# Editing a minibinder against a ferritin-like diiron protein

The target is a ferritin-like diiron domain-containing protein from Anaerovibrio.

Target sequence: MSIFGKTKGTEMEQVIEYMAKAESDGAMMYQFLARMAREQGLPEVAKKFYNIAMQESIHSGFFSALNGKYDQNFWPLVAEIQKLEASADEKMPEMIEGLRKLGVHEAADELDTFMAQEMNHGKILAELLAEHAPELCK

Starting binder sequence: MTDKEERIEMAKRMIRAVKRIIRNHPDMSEEAKRRFLQFGIWAVRRGGIAEQATKEEIEDVLQ

A model of the two together, with the target as the first chain:
Amino acid sequence: MSIFGKTKGTEMEQVIEYMAKAESDGAMMYQFLARMAREQGLPEVAKKFYNIAMQESIHSGFFSALNGKYDQNFWPLVAEIQKLEASADEKMPEMIEGLRKLGVHEAADELDTFMAQEMNHGKILAELLAEHAPELCK
Amino acid sequence: MTDKEERIEMAKRMIRAVKRIIRNHPDMSEEAKRRFLQFGIWAVRRGGIAEQATKEEIEDVLQ
Repeated sequence: MSIFGKTKGTEMEQVIEYMAKAESDGAMMYQFLARMAREQGLPEVAKKFYNIAMQESIHSGFFSALNGKYDQNFWPLVAEIQKLEASADEKMPEMIEGLRKLGVHEAADELDTFMAQEMNHGKILAELLAEHAPELCK
Repeated sequence: MTDKEERIEMAKRMIRAVKRIIRNHPDMSEEAKRRFLQFGIWAVRRGGIAEQATKEEIEDVLQ
């Protein structure tokens, strides 16, 4: 029996919704801690923090699934996300330039690599849509 | 609405739901009720609200 949507519309809905957000916030915090630990020369501590962050992102997905946050027919959502990912090179340069104007060139360089990652995510999603939901391809 | 305001509102809705569940389930033992309320309080603080909200705002959420 599927867990998808089992708490949606129940008395637990808002509790589960908050837990999904709390776990997402935790994943973000542990990624920050992992980055800081690496910068302070503690790579084994950073690895543990990174692994905890991954577990909390898994927990967040579980709570979102339990609350039916997204339609189980998810290809339309993927098509929307694909457009956002693929537009990173239209949206992110202004933020990258803003960092360079502040003099934070190392951060701007790293954000530039994130932009490339977002473009690659867009490519991956386009390939998945072409294979599994070609009627949604533009 | 700001991200901070949205998180505070979500936390308020969650705490109200926890209290409502406790009130609507008289068959829960007193210990289970306490544990569930403590879960709600812990969850508020575990969420990102603790870094974004003042002490007064957190007290208001937990009220």

All structures and binding outcomes here are computed predictions, not assay measurements.

## Step 1: Arg13Val and Val44Glu

With Arg13Val in helix 1 and Val44Glu in helix 2, the binder ranks worse, so the starting design remains the parent sequence. Originally, binder Arg13 rests against target Gln14, and the Val44 backbone hydrogen-bonds to target Tyr18. The variant cannot be placed reliably on the target, so its contacts are unknown and neither edit can be singled out.

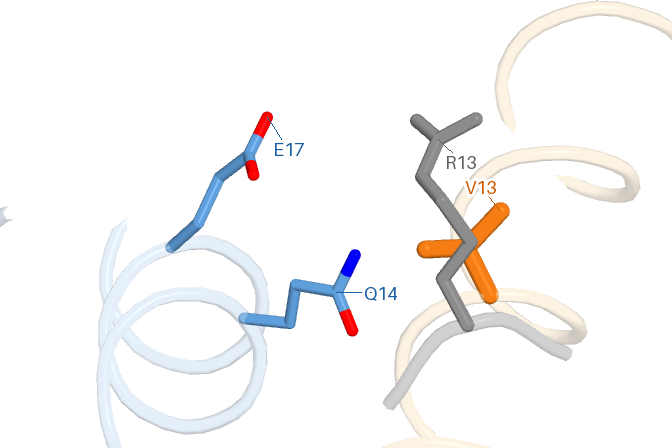
Arg13Val overlaid on the earlier pose near target Gln14 and Glu17, with the old side chain gray, the new one orange and target residues blue. Dashes in these pictures mark polar contacts in a single prediction; the discussion ignores those that don't recur across predictions.

## Step 2: Asp3Asn, Arg13Asn and Val18Ile

The helix 1 edits Asp3Asn, Arg13Asn and Val18Ile together improve predicted binding and are carried forward. Binder Asn3 grazes target Asp25, whereas Asp3 had no steady partner. Asn13 meets target Gln14 more lightly than arginine did, and Ile18, like valine, just brushes target Val15.

Elsewhere, binder Arg7 settles against target Lys21 and Asp25, and Phe36 against target Met12, while binder Phe39, Trp42 and Val44 lose contacts. Removing a negative charge near target Asp25 may help, but that edit is not tested alone.

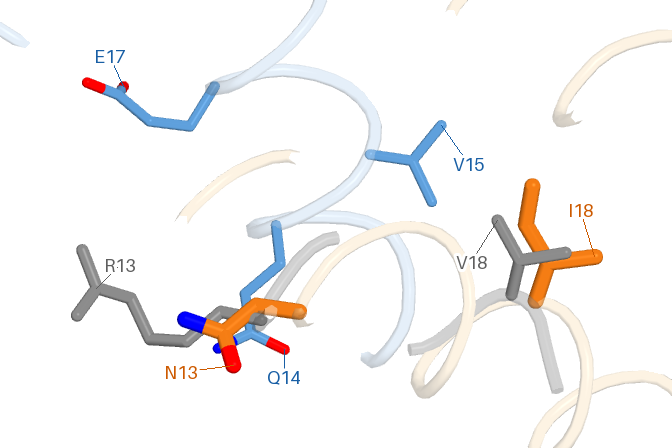
Arg13Asn and Val18Ile with target Gln14, Val15 and Glu17.

## Step 3: Arg46His

Arg46His, in helix 2, is predicted to destabilize the complex and is dropped. Arginine forms salt bridges with target Glu23 and Glu56. Histidine, shorter and mostly neutral, finds no lasting partner, suggesting that this acidic patch calls for reach and positive charge. Binder Arg7 and Ala50 also lose packing.

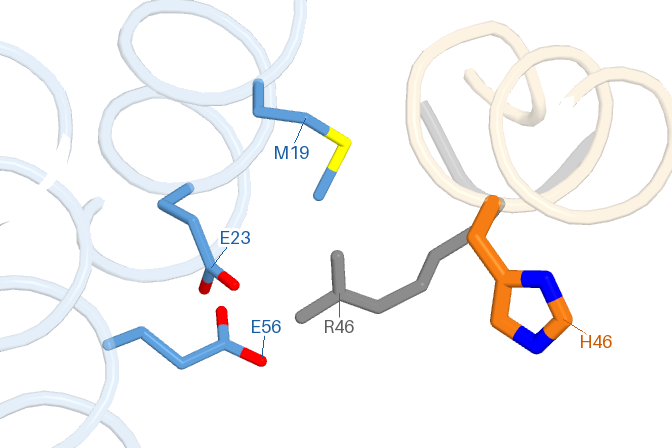
Arg46His with target Met19, Glu23 and Glu56.

## Step 4: Arg7Gln

Predicted affinity is lower with Arg7Gln in helix 1, and the parent sequence stands. Arginine lies against target Lys21 and forms a salt bridge with Asp25; glutamine only skims target Tyr18 and Asp25. Binder Ala50 loses its packing too. The likely cost is giving up a polar interaction without forming another.

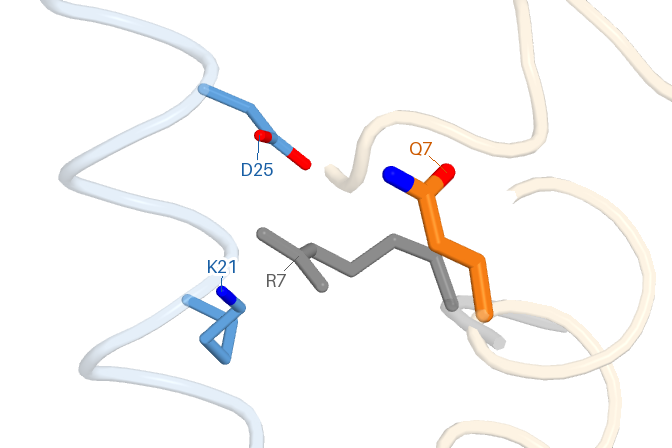
Arg7Gln with target Lys21 and Asp25.

## Step 5: Met14Phe and Ala50Tyr

Combining Met14Phe in helix 1 with Ala50Tyr in helix 2 reduces predicted binding, so the pair is set aside. Phe14 keeps methionine's contacts with target Val15 and Tyr18. Tyr50 adds target Ala22 and Gly26 to alanine's partners, Asp25 and Met29.

However, binder Arg46 loses its salt bridge to target Glu56, and binder Arg7 and Met10 lose some packing. The added bulk may shift the binder, though this step cannot separate the edits.

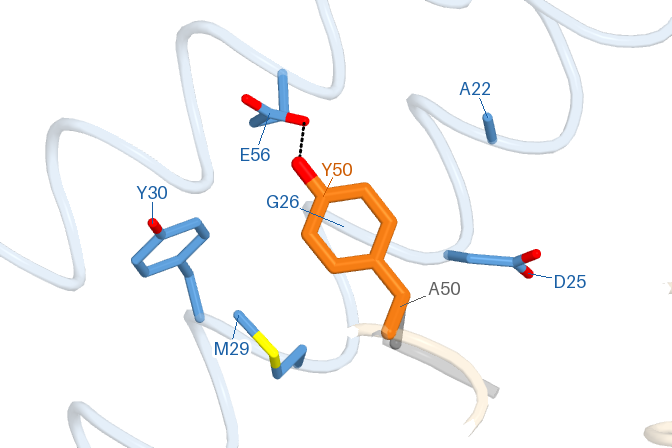
Ala50Tyr with target Ala22, Asp25, Gly26, Met29, Tyr30 and Glu56.

## Step 6: Arg7Thr and Ile58Val

Arg7Thr in helix 1 and Ile58Val in helix 3 are predicted to stabilize the complex, and both enter the parent sequence. Threonine exchanges arginine's salt bridge for hydrogen bonds to target Lys21 and Asp25. Binder Asn3 now hydrogen-bonds to the same pair, and Glu6 leans on target Lys21.

Position 58 has no steady target contact before or after. The new polar network, which glutamine did not form, is therefore the likelier explanation, although the edits are only tested together.

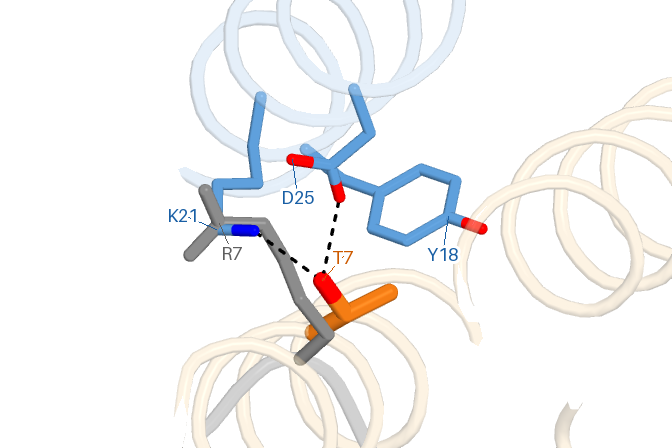
Arg7Thr with target Tyr18, Lys21 and Asp25.

## Step 7: Ile8Leu and Glu51Val

The design ranks better with Ile8Leu in helix 1 and Glu51Val in helix 2, and both are kept. Binder Glu51 held a negative charge close to target Asp25; valine preserves the contact without the charge. Neither residue at position 8 engages the target, and binder Phe39 loses a contact with target Val15. Relief of repulsion is a plausible cause, but a contribution from Leu8 cannot be excluded.

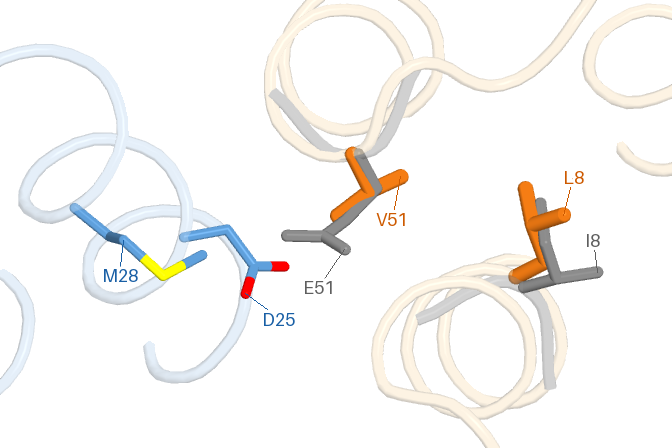
Glu51Val and Ile8Leu with target Asp25 and Met28.

## Step 8: Ser29Ala

Ser29Ala, in the loop after helix 1, gives higher predicted affinity and joins the parent sequence. Neither serine nor alanine makes a steady contact with the target, so the contacts do not explain the gain.

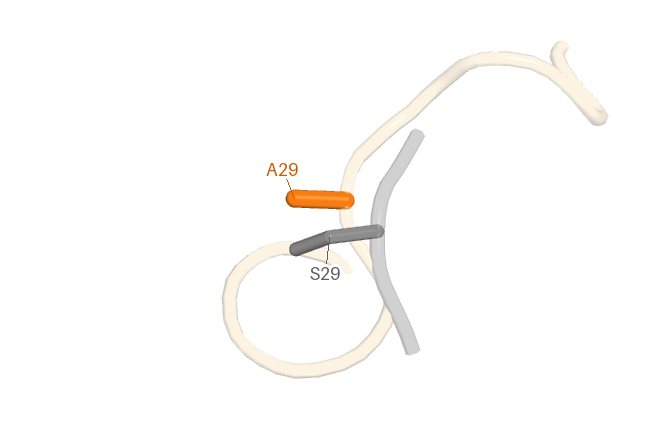
Ser29Ala, with no target residue near enough to draw.

## Step 9: Met14Gln

The helix 1 variant Met14Gln is predicted to bind worse and is discarded. Both side chains lie against target Val15 and Tyr18, but a polar amide probably suits this hydrophobic surface less well than methionine does. Binder Met10 also loses its contact with target Tyr18.

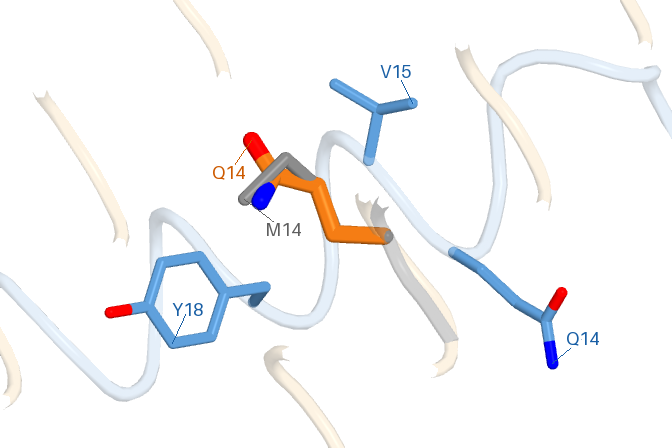
Met14Gln with target Gln14, Val15 and Tyr18.

## Step 10: His25Ser

The loop edit His25Ser ranks far worse, so histidine stays. Binder His25 both rests against target Glu11 and hydrogen-bonds to it, while serine keeps neither interaction. Serine can donate a hydrogen bond, but is probably too short to reach the carboxylate from here.

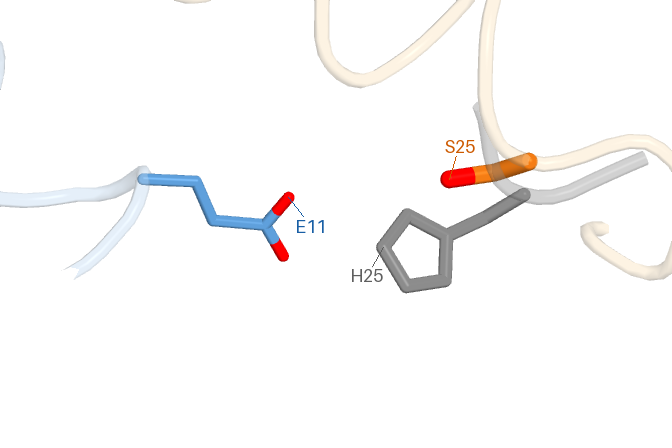
His25Ser with target Glu11.

## Step 11: Ile49Phe

Predicted binding is reduced by Ile49Phe in helix 2, which is not kept. Isoleucine only grazes target Met29. Phenylalanine makes fuller contact, but binder Ala50 loses its own contact with that methionine. The ring may therefore displace useful packing.

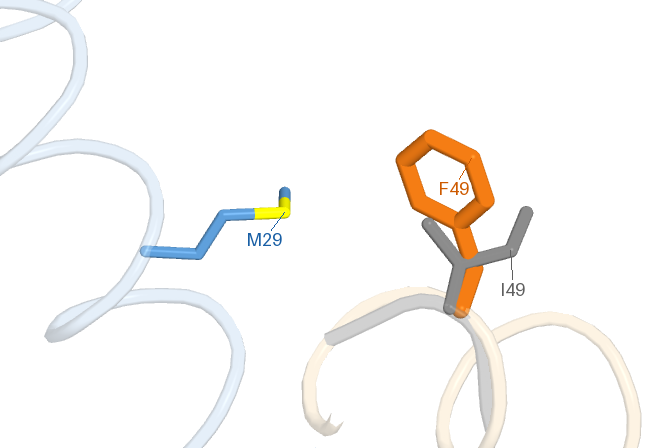
Ile49Phe with target Met29.

## Step 12: Ala17Val, Ile21Phe and Ala50Leu

With Ala17Val and Ile21Phe in helix 1 and Ala50Leu in helix 2, predicted affinity is far lower, and all are dropped. In the parent sequence, Ala17 lightly meets target Glu11, Gln14 and Val15, Ile21 sits against target Glu11, and Ala50 against target Asp25 and Met29. Each edit adds bulk, so crowding is possible, but there is no dependable model of the variant complex to confirm it.

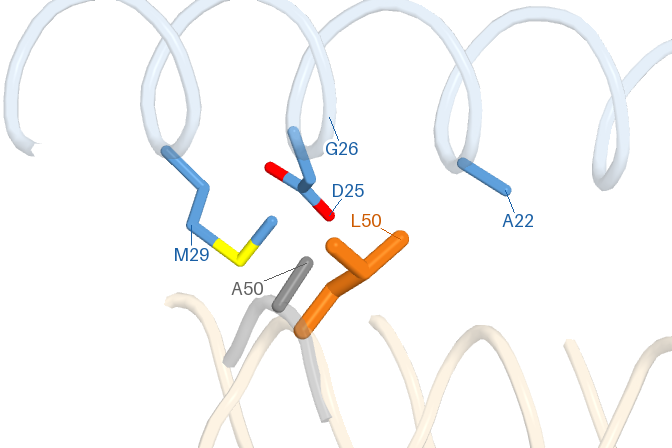
Ala50Leu with target Ala22, Asp25, Gly26 and Met29.

## Step 13: Glu6Ser

Glu6Ser, in helix 1, is predicted to destabilize the complex, leaving the parent sequence in place. Glutamate lies along target Lys21, which serine scarcely reaches, and binder Met10 loses contact with target Tyr18. Both length and negative charge may help beside this lysine, although no salt bridge is modelled.

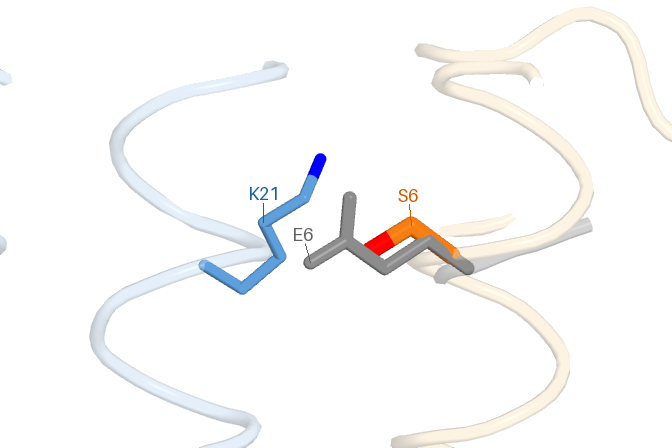
Glu6Ser with target Lys21.

## Step 14: Ala50Leu

On its own, Ala50Leu in helix 2 ranks far worse and is rejected. Leucine retains alanine's contacts with target Asp25 and Met29 and adds Gly26, so lost contacts do not explain the drop. Its branched, nonpolar side chain may fit poorly beside the target's aspartate. This edit could account for much of the result in step 12.

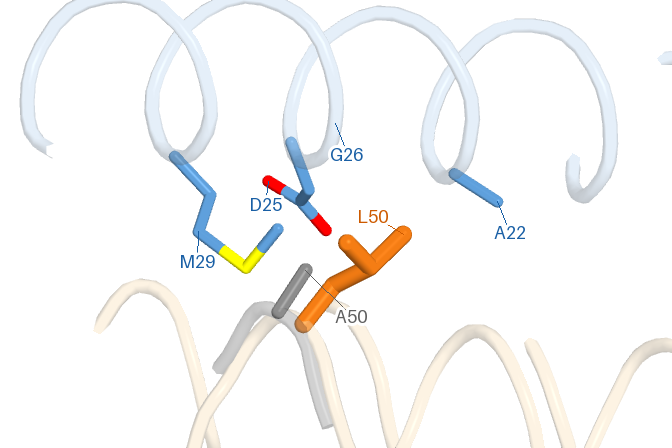
Ala50Leu with target Ala22, Asp25, Gly26 and Met29.

## Step 15: Ala50Tyr

With Ala50Tyr alone, the design is predicted to bind better and becomes the parent sequence. Tyrosine extends alanine's footprint on target Asp25 and Met29 to Ala22 and Gly26, and hydrogen-bonds to target Glu56. A flat ring with a polar tip may suit these small residues and the acid beyond them in a way leucine cannot.

In step 5, tyrosine lacked this hydrogen bond. Met14Phe may have caused that poorer result, but the parent sequence has also changed since then.

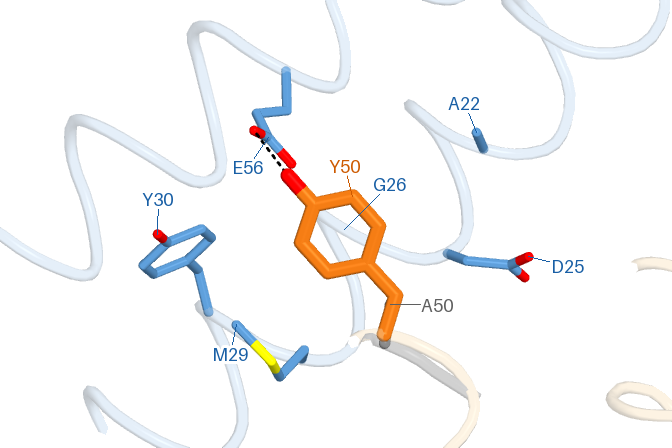
Ala50Tyr with target Ala22, Asp25, Gly26, Met29, Tyr30 and Glu56.

## Step 16: Asn3Gly and Arg20Tyr

Asn3Gly and Arg20Tyr, both in helix 1, greatly reduce predicted binding and are not adopted. In the parent sequence, Asn3 hydrogen-bonds to target Lys21 and Asp25, and Arg20 to target Gln14. The edits may disrupt these bonds, and glycine can loosen a helix. The variant's placement is too uncertain to check this or to divide the blame.

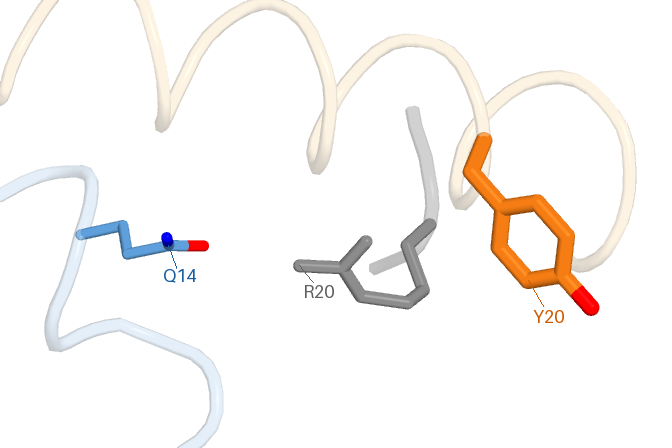
Arg20Tyr overlaid on the earlier pose near target Gln14.

## The final design

The best design comes from step 15 and ranks far better than the start, with a confidently predicted interface. It carries Asp3Asn, Arg7Thr, Ile8Leu, Arg13Asn, Val18Ile, Ser29Ala, Ala50Tyr, Glu51Val and Ile58Val.

Final binder sequence: MTNKEETLEMAKNMIRAIKRIIRNHPDMAEEAKRRFLQFGIWAVRRGGIYVQATKEEVEDVLQ

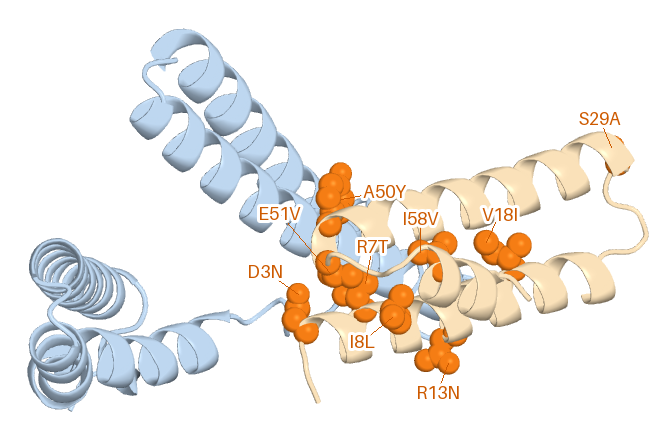
The whole final complex, with the target pale blue, the binder pale orange and side chains that differ from the start as orange spheres.

## What this target wants from a binder

The predictions favor a hydrophobic center, where binder Met10, Ala11, Met14 and Ala43 surround target Tyr18, and binder Phe36 and Phe39 meet target Met12 and Met19. Of these binder positions only 14 is varied, and methionine does better there than glutamine.

Around that center, they favor polar groups that reach the target's charges: His25 for target Glu11, Arg46 for target Glu23 and Glu56, and Asn3 and Thr7 for target Lys21 and Asp25, with binder Glu6 alongside the lysine. Binder position 50 does best with tyrosine, which combines broad packing with a hydrogen bond, and position 51 appears to prefer an uncharged side chain.

They disfavor shortening binder Glu6, His25 or Arg46, and placing glutamine at 7, phenylalanine at 49 or leucine at 50. Acidic side chains close to target Asp25 are probably also best avoided.